# Designing a minibinder for a Tenacibaculum DUF7738 protein

The target is a DUF7738 domain-containing protein from Tenacibaculum.

Target sequence: MLKFFKKKKQTNFNIKCATDYVKINEHMLDFPCSNEDLTKIFGEPTRKISSSNEYLIWDEFGFLCSVNDNDQILSLSVYQGNNNPSEYVPQTSFYGKLFFEEDDITFNEFSKIGLGKIAIHRLGSEAETRFGFSIGVNNDFKG

Starting binder sequence: MFEKYDFENFDSEDLERAVAQIRRLIRLLKEAGDEELAQRAALALLMLQVDYFGGAPPSELEKWVEEHEEAAREFERKQ

The predicted pose of the binder on its target:
Amino acid sequence: MLKFFKKKKQTNFNIKCATDYVKINEHMLDFPCSNEDLTKIFGEPTRKISSSNEYLIWDEFGFLCSVNDNDQILSLSVYQGNNNPSEYVPQTSFYGKLFFEEDDITFNEFSKIGLGKIAIHRLGSEAETRFGFSIGVNNDFKG
Amino acid sequence: MFEKYDFENFDSEDLERAVAQIRRLIRLLKEAGDEELAQRAALALLMLQVDYFGGAPPSELEKWVEEHEEAAREFERKQ
Repeated sequence: MLKFFKKKKQTNFNIKCATDYVKINEHMLDFPCSNEDLTKIFGEPTRKISSSNEYLIWDEFGFLCSVNDNDQILSLSVYQGNNNPSEYVPQTSFYGKLFFEEDDITFNEFSKIGLGKIAIHRLGSEAETRFGFSIGVNNDFKG
Repeated sequence: MFEKYDFENFDSEDLERAVAQIRRLIRLLKEAGDEELAQRAALALLMLQVDYFGGAPPSELEKWVEEHEEAAREFERKQ
């Protein structure tokens, strides 16, 4: 009988963004992006799930993404909840800070932020304190 | 209920409607004390948003709806 529990590694990072850019620590990240673009910043995803869609998960950083039919990643879904037992949920939560134009909005209430090519959406339900946020392509952007 | 969605042509109005419906379901399930089903619905909500904002079809929501229809049919057969 196995008597140990696997230690969960958690690694912190910060996201700084505005209407037209995303910067993760000191790395610029354009959307859409690729797995290679994310791997240069975060290393290889810890898990890949091929289901109805393809999902890439960075468990120690607390985010995941889906990969569309053109092998593009249009957004990152950053998990801030604590204890949702599912294979799709990163094993640790995002522990860093999210800044929008110098303002710390990590735990602010909002539905959508962004009027340029980048948008941020709150994820989850009112029944969970804060499930997380997505950051990526603004579907309403018109160049 | 979710059979009303055209998963092939899922737009932003469909997303708003689905998000609102799932949020109401989660609230009702928690009020009824069914935390397990509430958590499953919360996962469905998460994956709907992950798919949508990732530019992918809402396939995880469709799968979730199919699984619940199968469970309902199984329950009825056991009566």

All structures and binding outcomes here are computed predictions, with no affinity measurements behind them.

## Candidate 1

With R23Q, G55V and E60K in the binder, predicted affinity stays about level. In helix 1, Q23 trades arginine's hydrogen bond to the target's G124 backbone for bonds to S125 and T129. Binder loop residue 55 only grazes the target either way. In helix 3, K60 gives up glutamate's bonds to the target's S51 and Y88 and rests against its N53. Gains and losses may cancel, and the starting design remains the current lead.

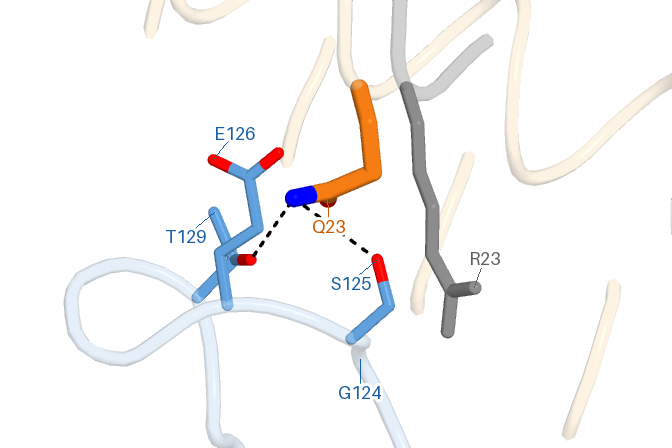
R23Q beside the target's G124, S125, E126 and T129, with the old side chain gray, the new one orange and target residues blue. Throughout, dashed lines are the polar contacts of just the one model drawn; the text counts only contacts that most of the models share.

## Candidate 2

D11T, F53I and E69A lower predicted affinity sharply. Binder positions 11 and 69 make no stable contact before or after, which points to position 53 in helix 2. F53 lies against the target's H121, L123 and S134, and its backbone bonds to S75; I53 keeps only the H121 contact. A shorter, branched side chain probably cannot cover the surface that the ring does.

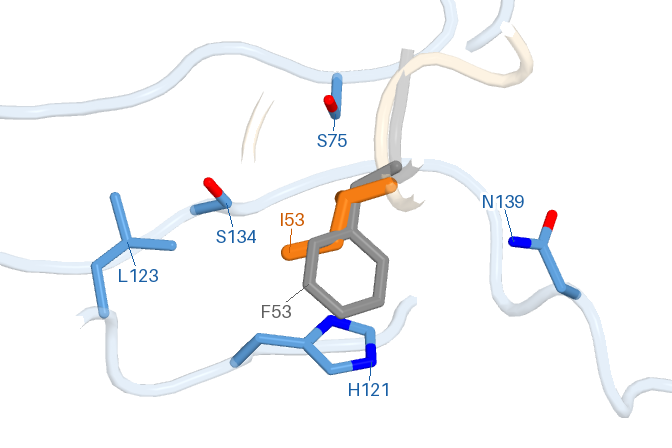
F53I with the target's S75, H121, L123, S134 and N139.

## Candidate 3

G54P, E60A and K63R together are expected to hurt badly. No reliable bound arrangement emerges, so there are no new contacts to read. The binder's G54 ends helix 2 close to the target's S66, L74 and S75, where a rigid proline could distort the backbone. Helix 3's hydrogen bonds to the target's S51 and Y88 are also at stake, so the cause is unresolved.

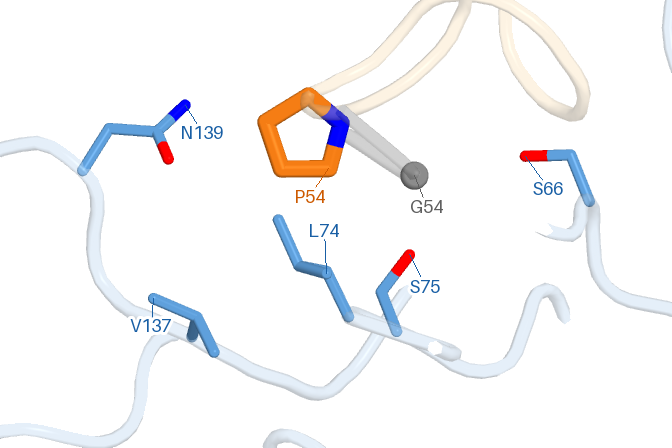
G54P laid onto the earlier design's pose, near the target's S66, L74, S75, V137 and N139.

## Candidate 4

Predicted affinity barely moves with Q39R, L45F and E60K. In binder helix 2, R39 only brushes the target, and F45 covers the target's G124 and S125 as leucine does. K60 again loses glutamate's hydrogen bonds, this time forming a salt bridge with the target's D69, which may compensate. The starting design is still the current lead.

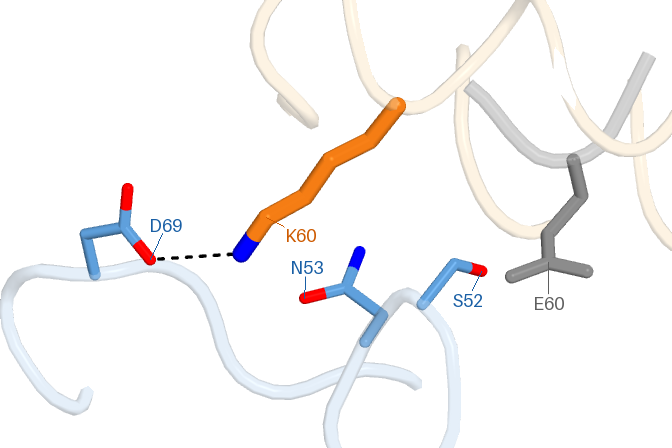
E60K, with the old binder laid onto the new pose, near the target's S52, N53 and D69.

## Candidate 5

The changes are R27H, Y52T and G54E, and predicted affinity falls steeply. The binder's R27, Y52 and G54 all make only glancing contact in the current lead, yet the variant cannot be placed on the target with confidence. A long, charged glutamate may crowd the target strands beside binder position 54, or losing Y52 may unsettle the binder's fold. The contacts do not decide the matter.

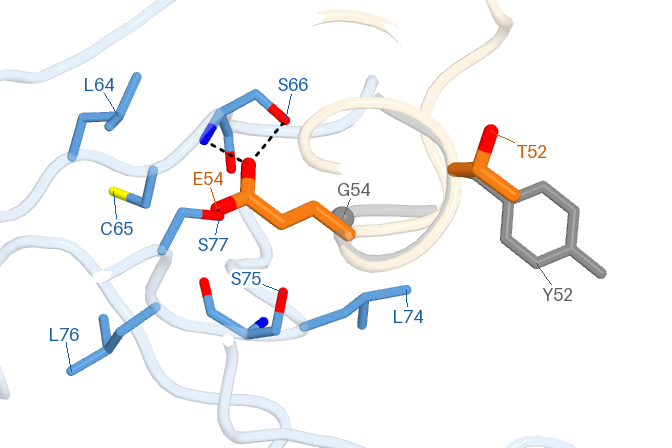
G54E and Y52T with the target's L64, C65, S66 and L74 through S77.

## Candidate 6

With A38K, F53Y and G54N, predicted affinity rises. Where glycine only skims the surface, the binder's N54 sits against the target's S66 and hydrogen-bonds to both the backbone and side chain of S75. A small amide that can donate and accept bonds suits such a polar patch. Y53 keeps an aromatic ring on the target's H121 and L123, while K38 has no lasting contact in this model. N54 is the likeliest contributor, though it is not tested alone. All three changes carry forward in the new current lead.

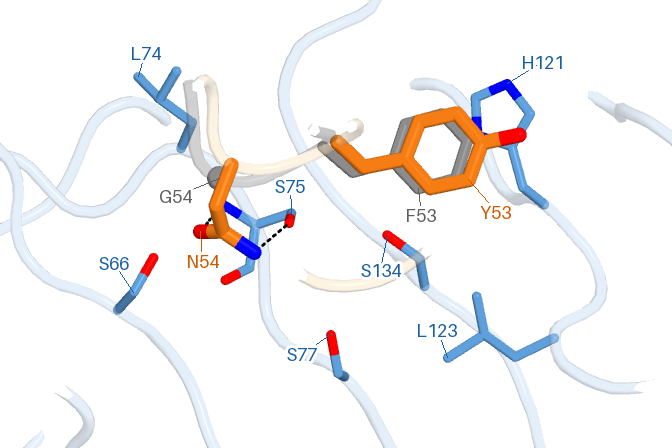
F53Y and G54N with the target's S66, L74, S75, S77, H121, L123 and S134.

## Candidate 7

A large fall in predicted affinity follows L45I, M47R and D51G, all in binder helix 2. I45 keeps the target's G124 but loses S125. M47 lies against the target's Y55, L64 and Y88, whereas R47 reaches only Y88. G51 forfeits aspartate's hydrogen bonds to the target's N53 and Y55. The hold around target Y55 thins from two sides, and a charged arginine is probably a poor substitute on that largely hydrophobic patch.

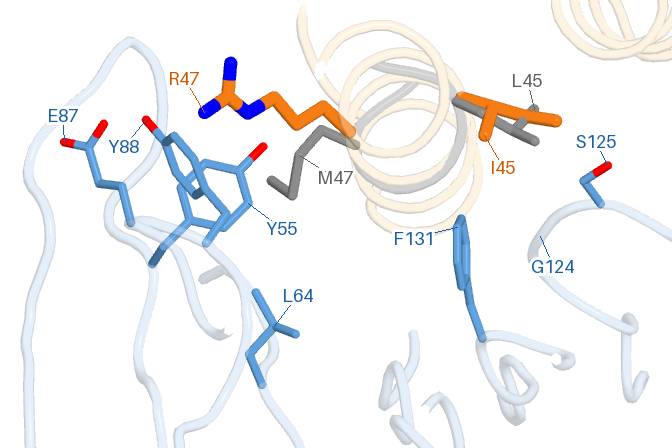
M47R and L45I with the target's Y55, L64, E87, Y88, G124, S125 and F131.

## Candidate 8

I26S, L43M and N54D are expected to hurt considerably. The contacts explain little: the binder's M43 meets the target's S86 as leucine does, and D54 still bonds to the target's S75 while adding bonds to S66. Binder E60 does lose its bond to target Y55. I26 has no stable target contact here, but a polar serine in its place could weaken the binder's own helix packing.

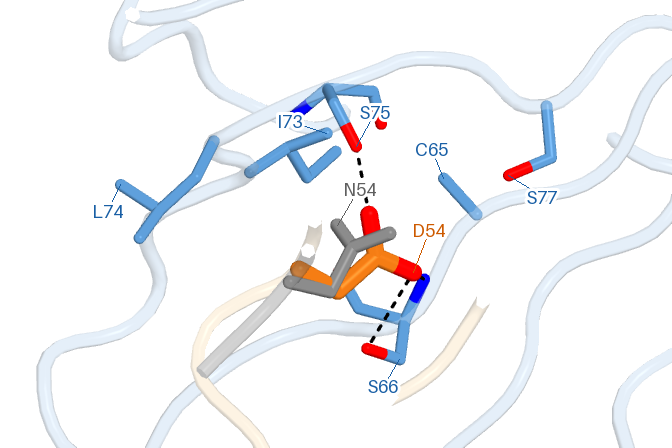
N54D with the target's C65, S66, I73, L74, S75 and S77.

## Candidate 9

A42D, D51N and S59A raise predicted affinity. The changed binder residues keep their partners: D42 contacts the target's F131, N51 bonds to the target's N53 and Y55, and A59 stays at the fringe of its S52. Nearby, the binder's P57 and E60 gain contact with target N53 and Y55, respectively. Removing the charge at binder position 51 may let this region settle closer, but no change is isolated. This candidate becomes the current lead, with all three changes kept.

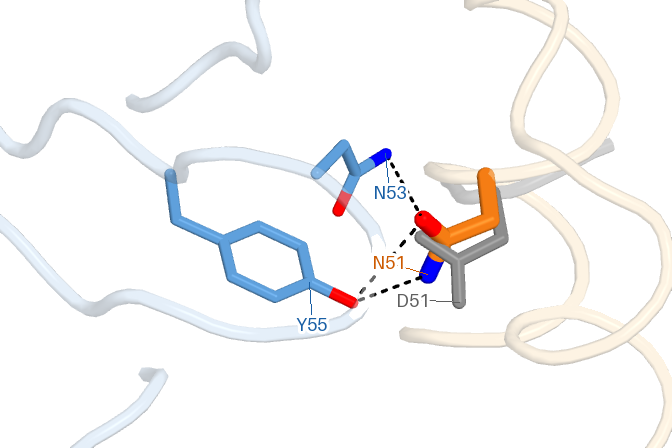
D51N beside the target's N53 and Y55.

## Candidate 10

Predicted affinity falls with K38R, L43S and E60P. In the current lead, the binder's K38 forms a salt bridge with the target's E128, which R38 does not keep. S43 swaps leucine's packing against target S86 for a hydrogen bond. P60 still touches the target's S52 but loses glutamate's bonds to S51, S52 and Y55, and the binder's P57 loses its contacts too. Proline may disturb the start of helix 3, adding to the cost of the lost polar contacts.

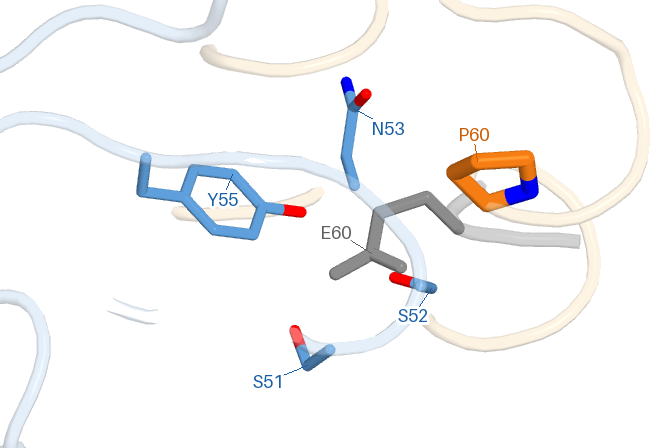
E60P with the target's S51, S52, N53 and Y55.

## Candidate 11

With Q49M, Y53T and P57T, predicted affinity drops a long way, and the model finds no dependable binding mode. In the current lead, the binder's Q49 bonds to the backbone of target R122 and G124, which methionine's side chain cannot imitate. Threonine removes the ring at binder position 53, echoing candidate 2, and loop residue P57 normally rests on the target's S52 and N53. Any of these changes could contribute.

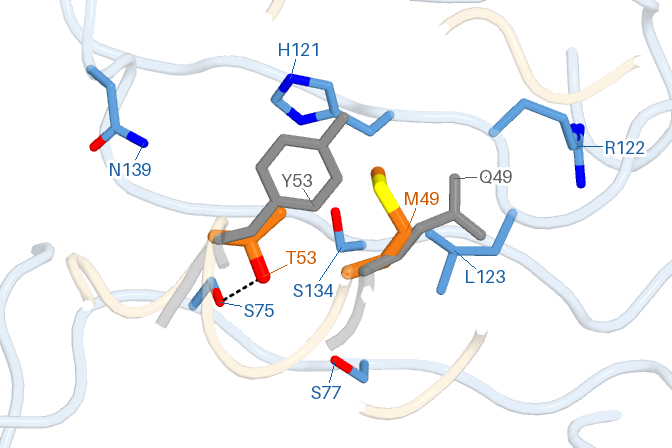
Y53T and Q49M with the target's S75, S77, H121, R122, L123, S134 and N139.

## Candidate 12

K30A, L45F and N54D leave predicted affinity essentially unchanged, and the current lead stays. The binder's A30 loses the salt bridge to target E128, but R27 forms one instead. F45 retains the target's G124 and trades S125 for F131. D54 bonds to the target's S66 and S75, though no longer to L74. Aspartate thus appears tolerable here, which shifts suspicion in candidate 8 toward I26S or L43M, although the backgrounds differ.

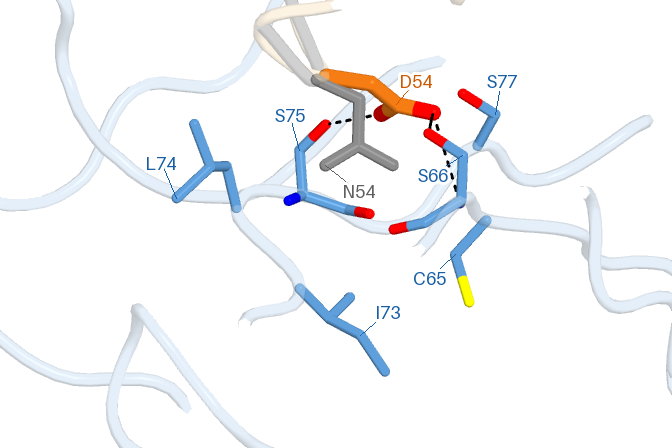
N54D among the target's C65, S66, I73, L74, S75 and S77.

## Candidate 13

The combination of I26V, N51Y and N54A is expected to hurt severely. It yields no trustworthy complex, so only the old contacts offer clues. Alanine cannot make binder N54's side-chain bonds to the backbone of target S66, L74 and S75. Tyrosine may be too bulky where binder N51 meets the target's N53 and Y55. Valine also shortens binder I26, which now touches target S125.

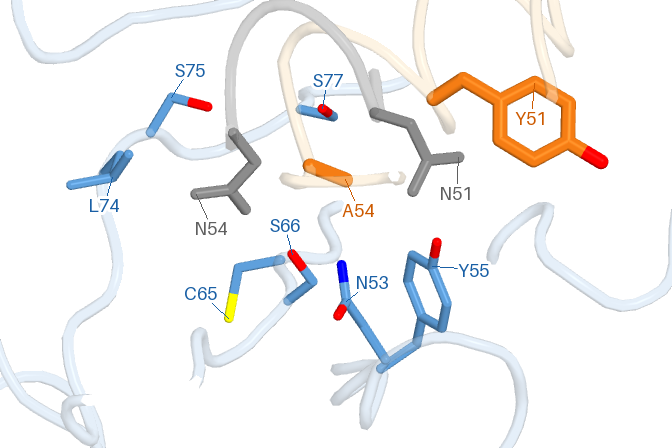
N54A and N51Y with the target's N53, Y55, C65, S66, L74, S75 and S77.

## Candidate 14

I26D, Q49R and A56S bring predicted affinity down. The binder's D26 loses contact with target S125. R49 keeps the target's L123 and the bond to the R122 backbone, but loses the bond to G124, as does binder R23. A new bond from S56 in the binder loop to target N53 seems insufficient to compensate. Glutamine's amide may match the exposed target backbone better than arginine, which only donates hydrogen bonds.

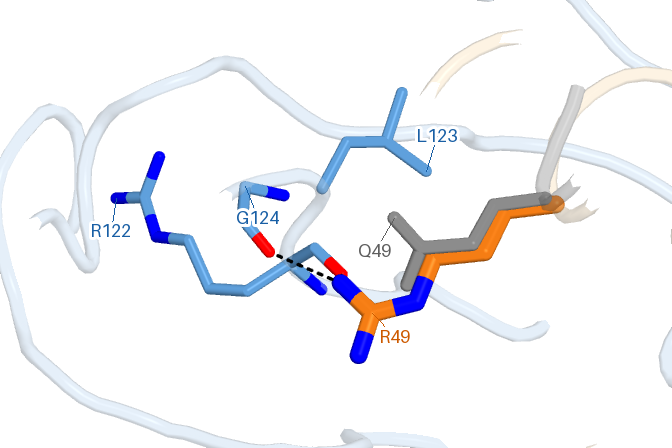
Q49R beside the target's R122, L123 and G124.

## Candidate 15

K38Y, D42L and N51S are expected to make little difference. The binder's Y38 gives up the salt bridge to target E128, while L42 lies against the target's T129 as well as F131. Serine at binder position 51 keeps the hydrogen bond to target Y55 but not to N53. A small polar residue seems adequate there, or the added leucine packing offsets the losses. The current lead is retained.

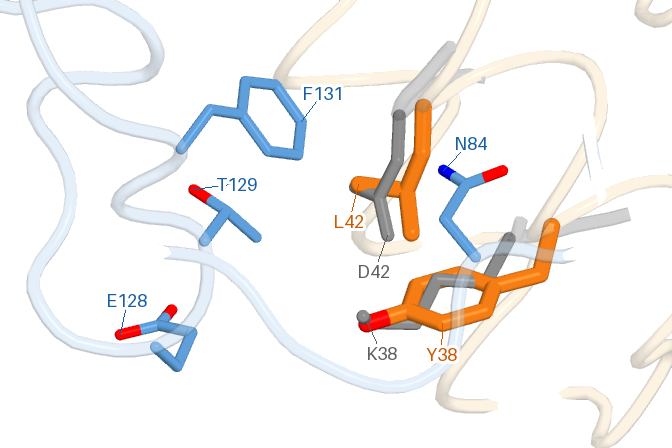
D42L and K38Y with the target's N84, E128, T129 and F131.

## Candidate 16

For D42P, Q49Y and P57A, the fall in predicted affinity is large, and the binder's placement becomes uncertain. Binder position 42 accommodates alanine, aspartate and leucine, but proline could kink helix 2 beside the target's F131. A bulky Y49 is unlikely to reproduce glutamine's bonds to the target's R122 and G124, and A57 may loosen the binder loop. These effects cannot be separated.

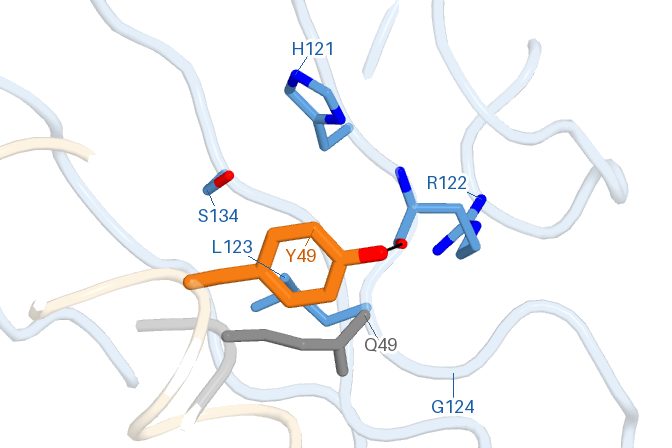
Q49Y with the target's H121 through G124 and S134.

## Candidate 17

M47A, A59K and E60K cut predicted affinity heavily. The binder's A47 loses methionine's contact with the target's Y55 and Y88, and K59 has no stable partner. K60 touches target S52 but makes none of glutamate's hydrogen bonds. Since E60K is tolerated in candidates 1 and 4, the loss of M47 is the stronger suspect, although E60 is more extensively bonded in the current lead and may now matter more.

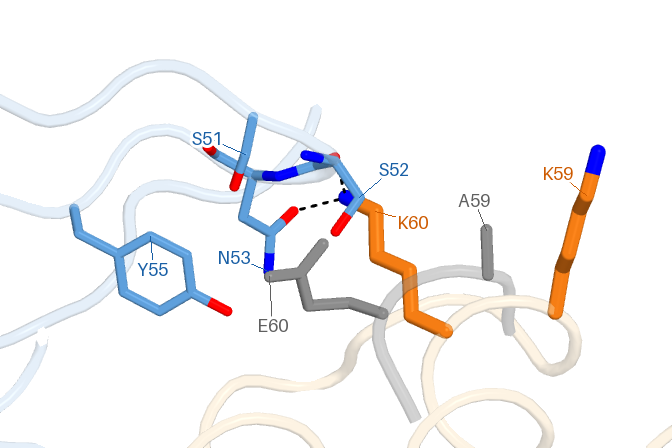
E60K and A59K with the target's S51, S52, N53 and Y55.

## Candidate 18

With L45Y, N54S and E60Q, predicted affinity falls markedly. The binder's Q60 preserves bonds to the target's S51, S52 and Y55, though it loses glutamate's close packing. S54 only grazes the target's S66, L74 and S75, apparently too short to bond as asparagine does. Y45 gains target F131 and a bond to the S125 backbone, but binder R23, Q49 and N51 lose bonds to target G124, R122 and N53, respectively. Both the shorter residue at 54 and the added hydroxyl at 45 are plausible causes.

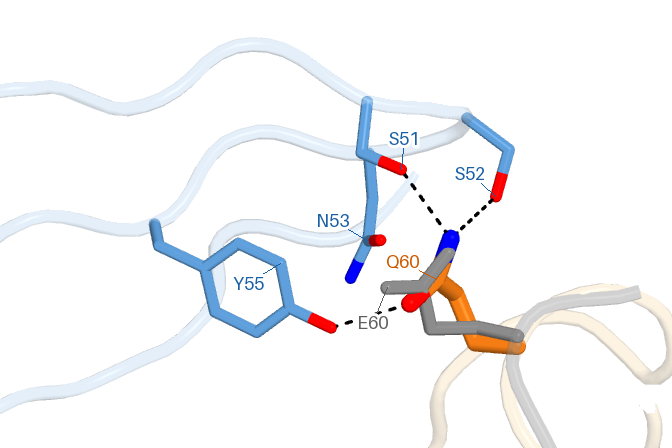
E60Q with the target's S51, S52, N53 and Y55.

## The final design and what the target favors

Candidate 9 is the best design overall, carrying A38K, A42D, D51N, F53Y, G54N and S59A. Its predicted affinity is far above that of the start, and its interface is modelled with confidence.

Final binder sequence: MFEKYDFENFDSEDLERAVAQIRRLIRLLKEAGDEELKQRADLALLMLQVNYYNGAPPAELEKWVEEHEEAAREFERKQ

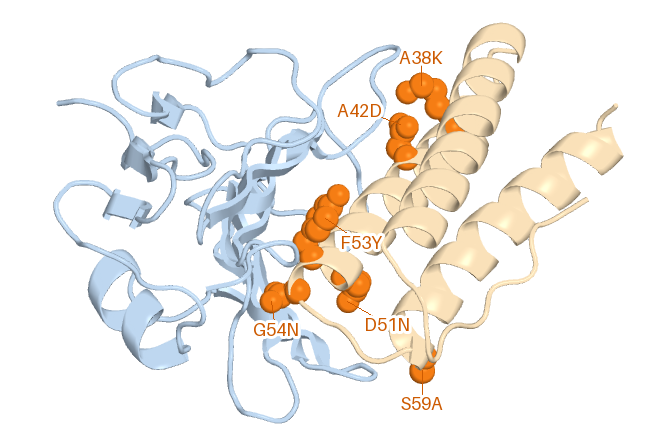
The whole final complex, with the target pale blue, the binder pale orange and side chains that differ from the start as orange spheres.

The predictions favor an interface carried by binder helix 2. It pairs hydrophobic side chains with the target's nonpolar surface: M47 against Y55 and Y88, L46 against Y79, L123 and F131, and an aromatic ring at 53 against H121 and L123. Leucine or phenylalanine serves at binder position 45, beside target G124.

Polar side chains of matching length fill in around these. The favored choices are glutamine at binder position 49 for the target's R122 and G124 backbone, asparagine or perhaps aspartate at 54 for the S66 and S75 patch, and a small hydrogen-bonding residue at 51 for target Y55. Binder P57 and E60 cover the target's S51–N53 loop, with E60 the more replaceable on the starting design. Individual salt bridges to target E128 appear dispensable.

The predictions disfavor new prolines in the helices, loss of the ring at binder position 53, alanine or arginine at 47, replacement of Q49, alanine or serine at 54, and polar residues at 26. Every change is tested alongside others, so each preference remains an inference.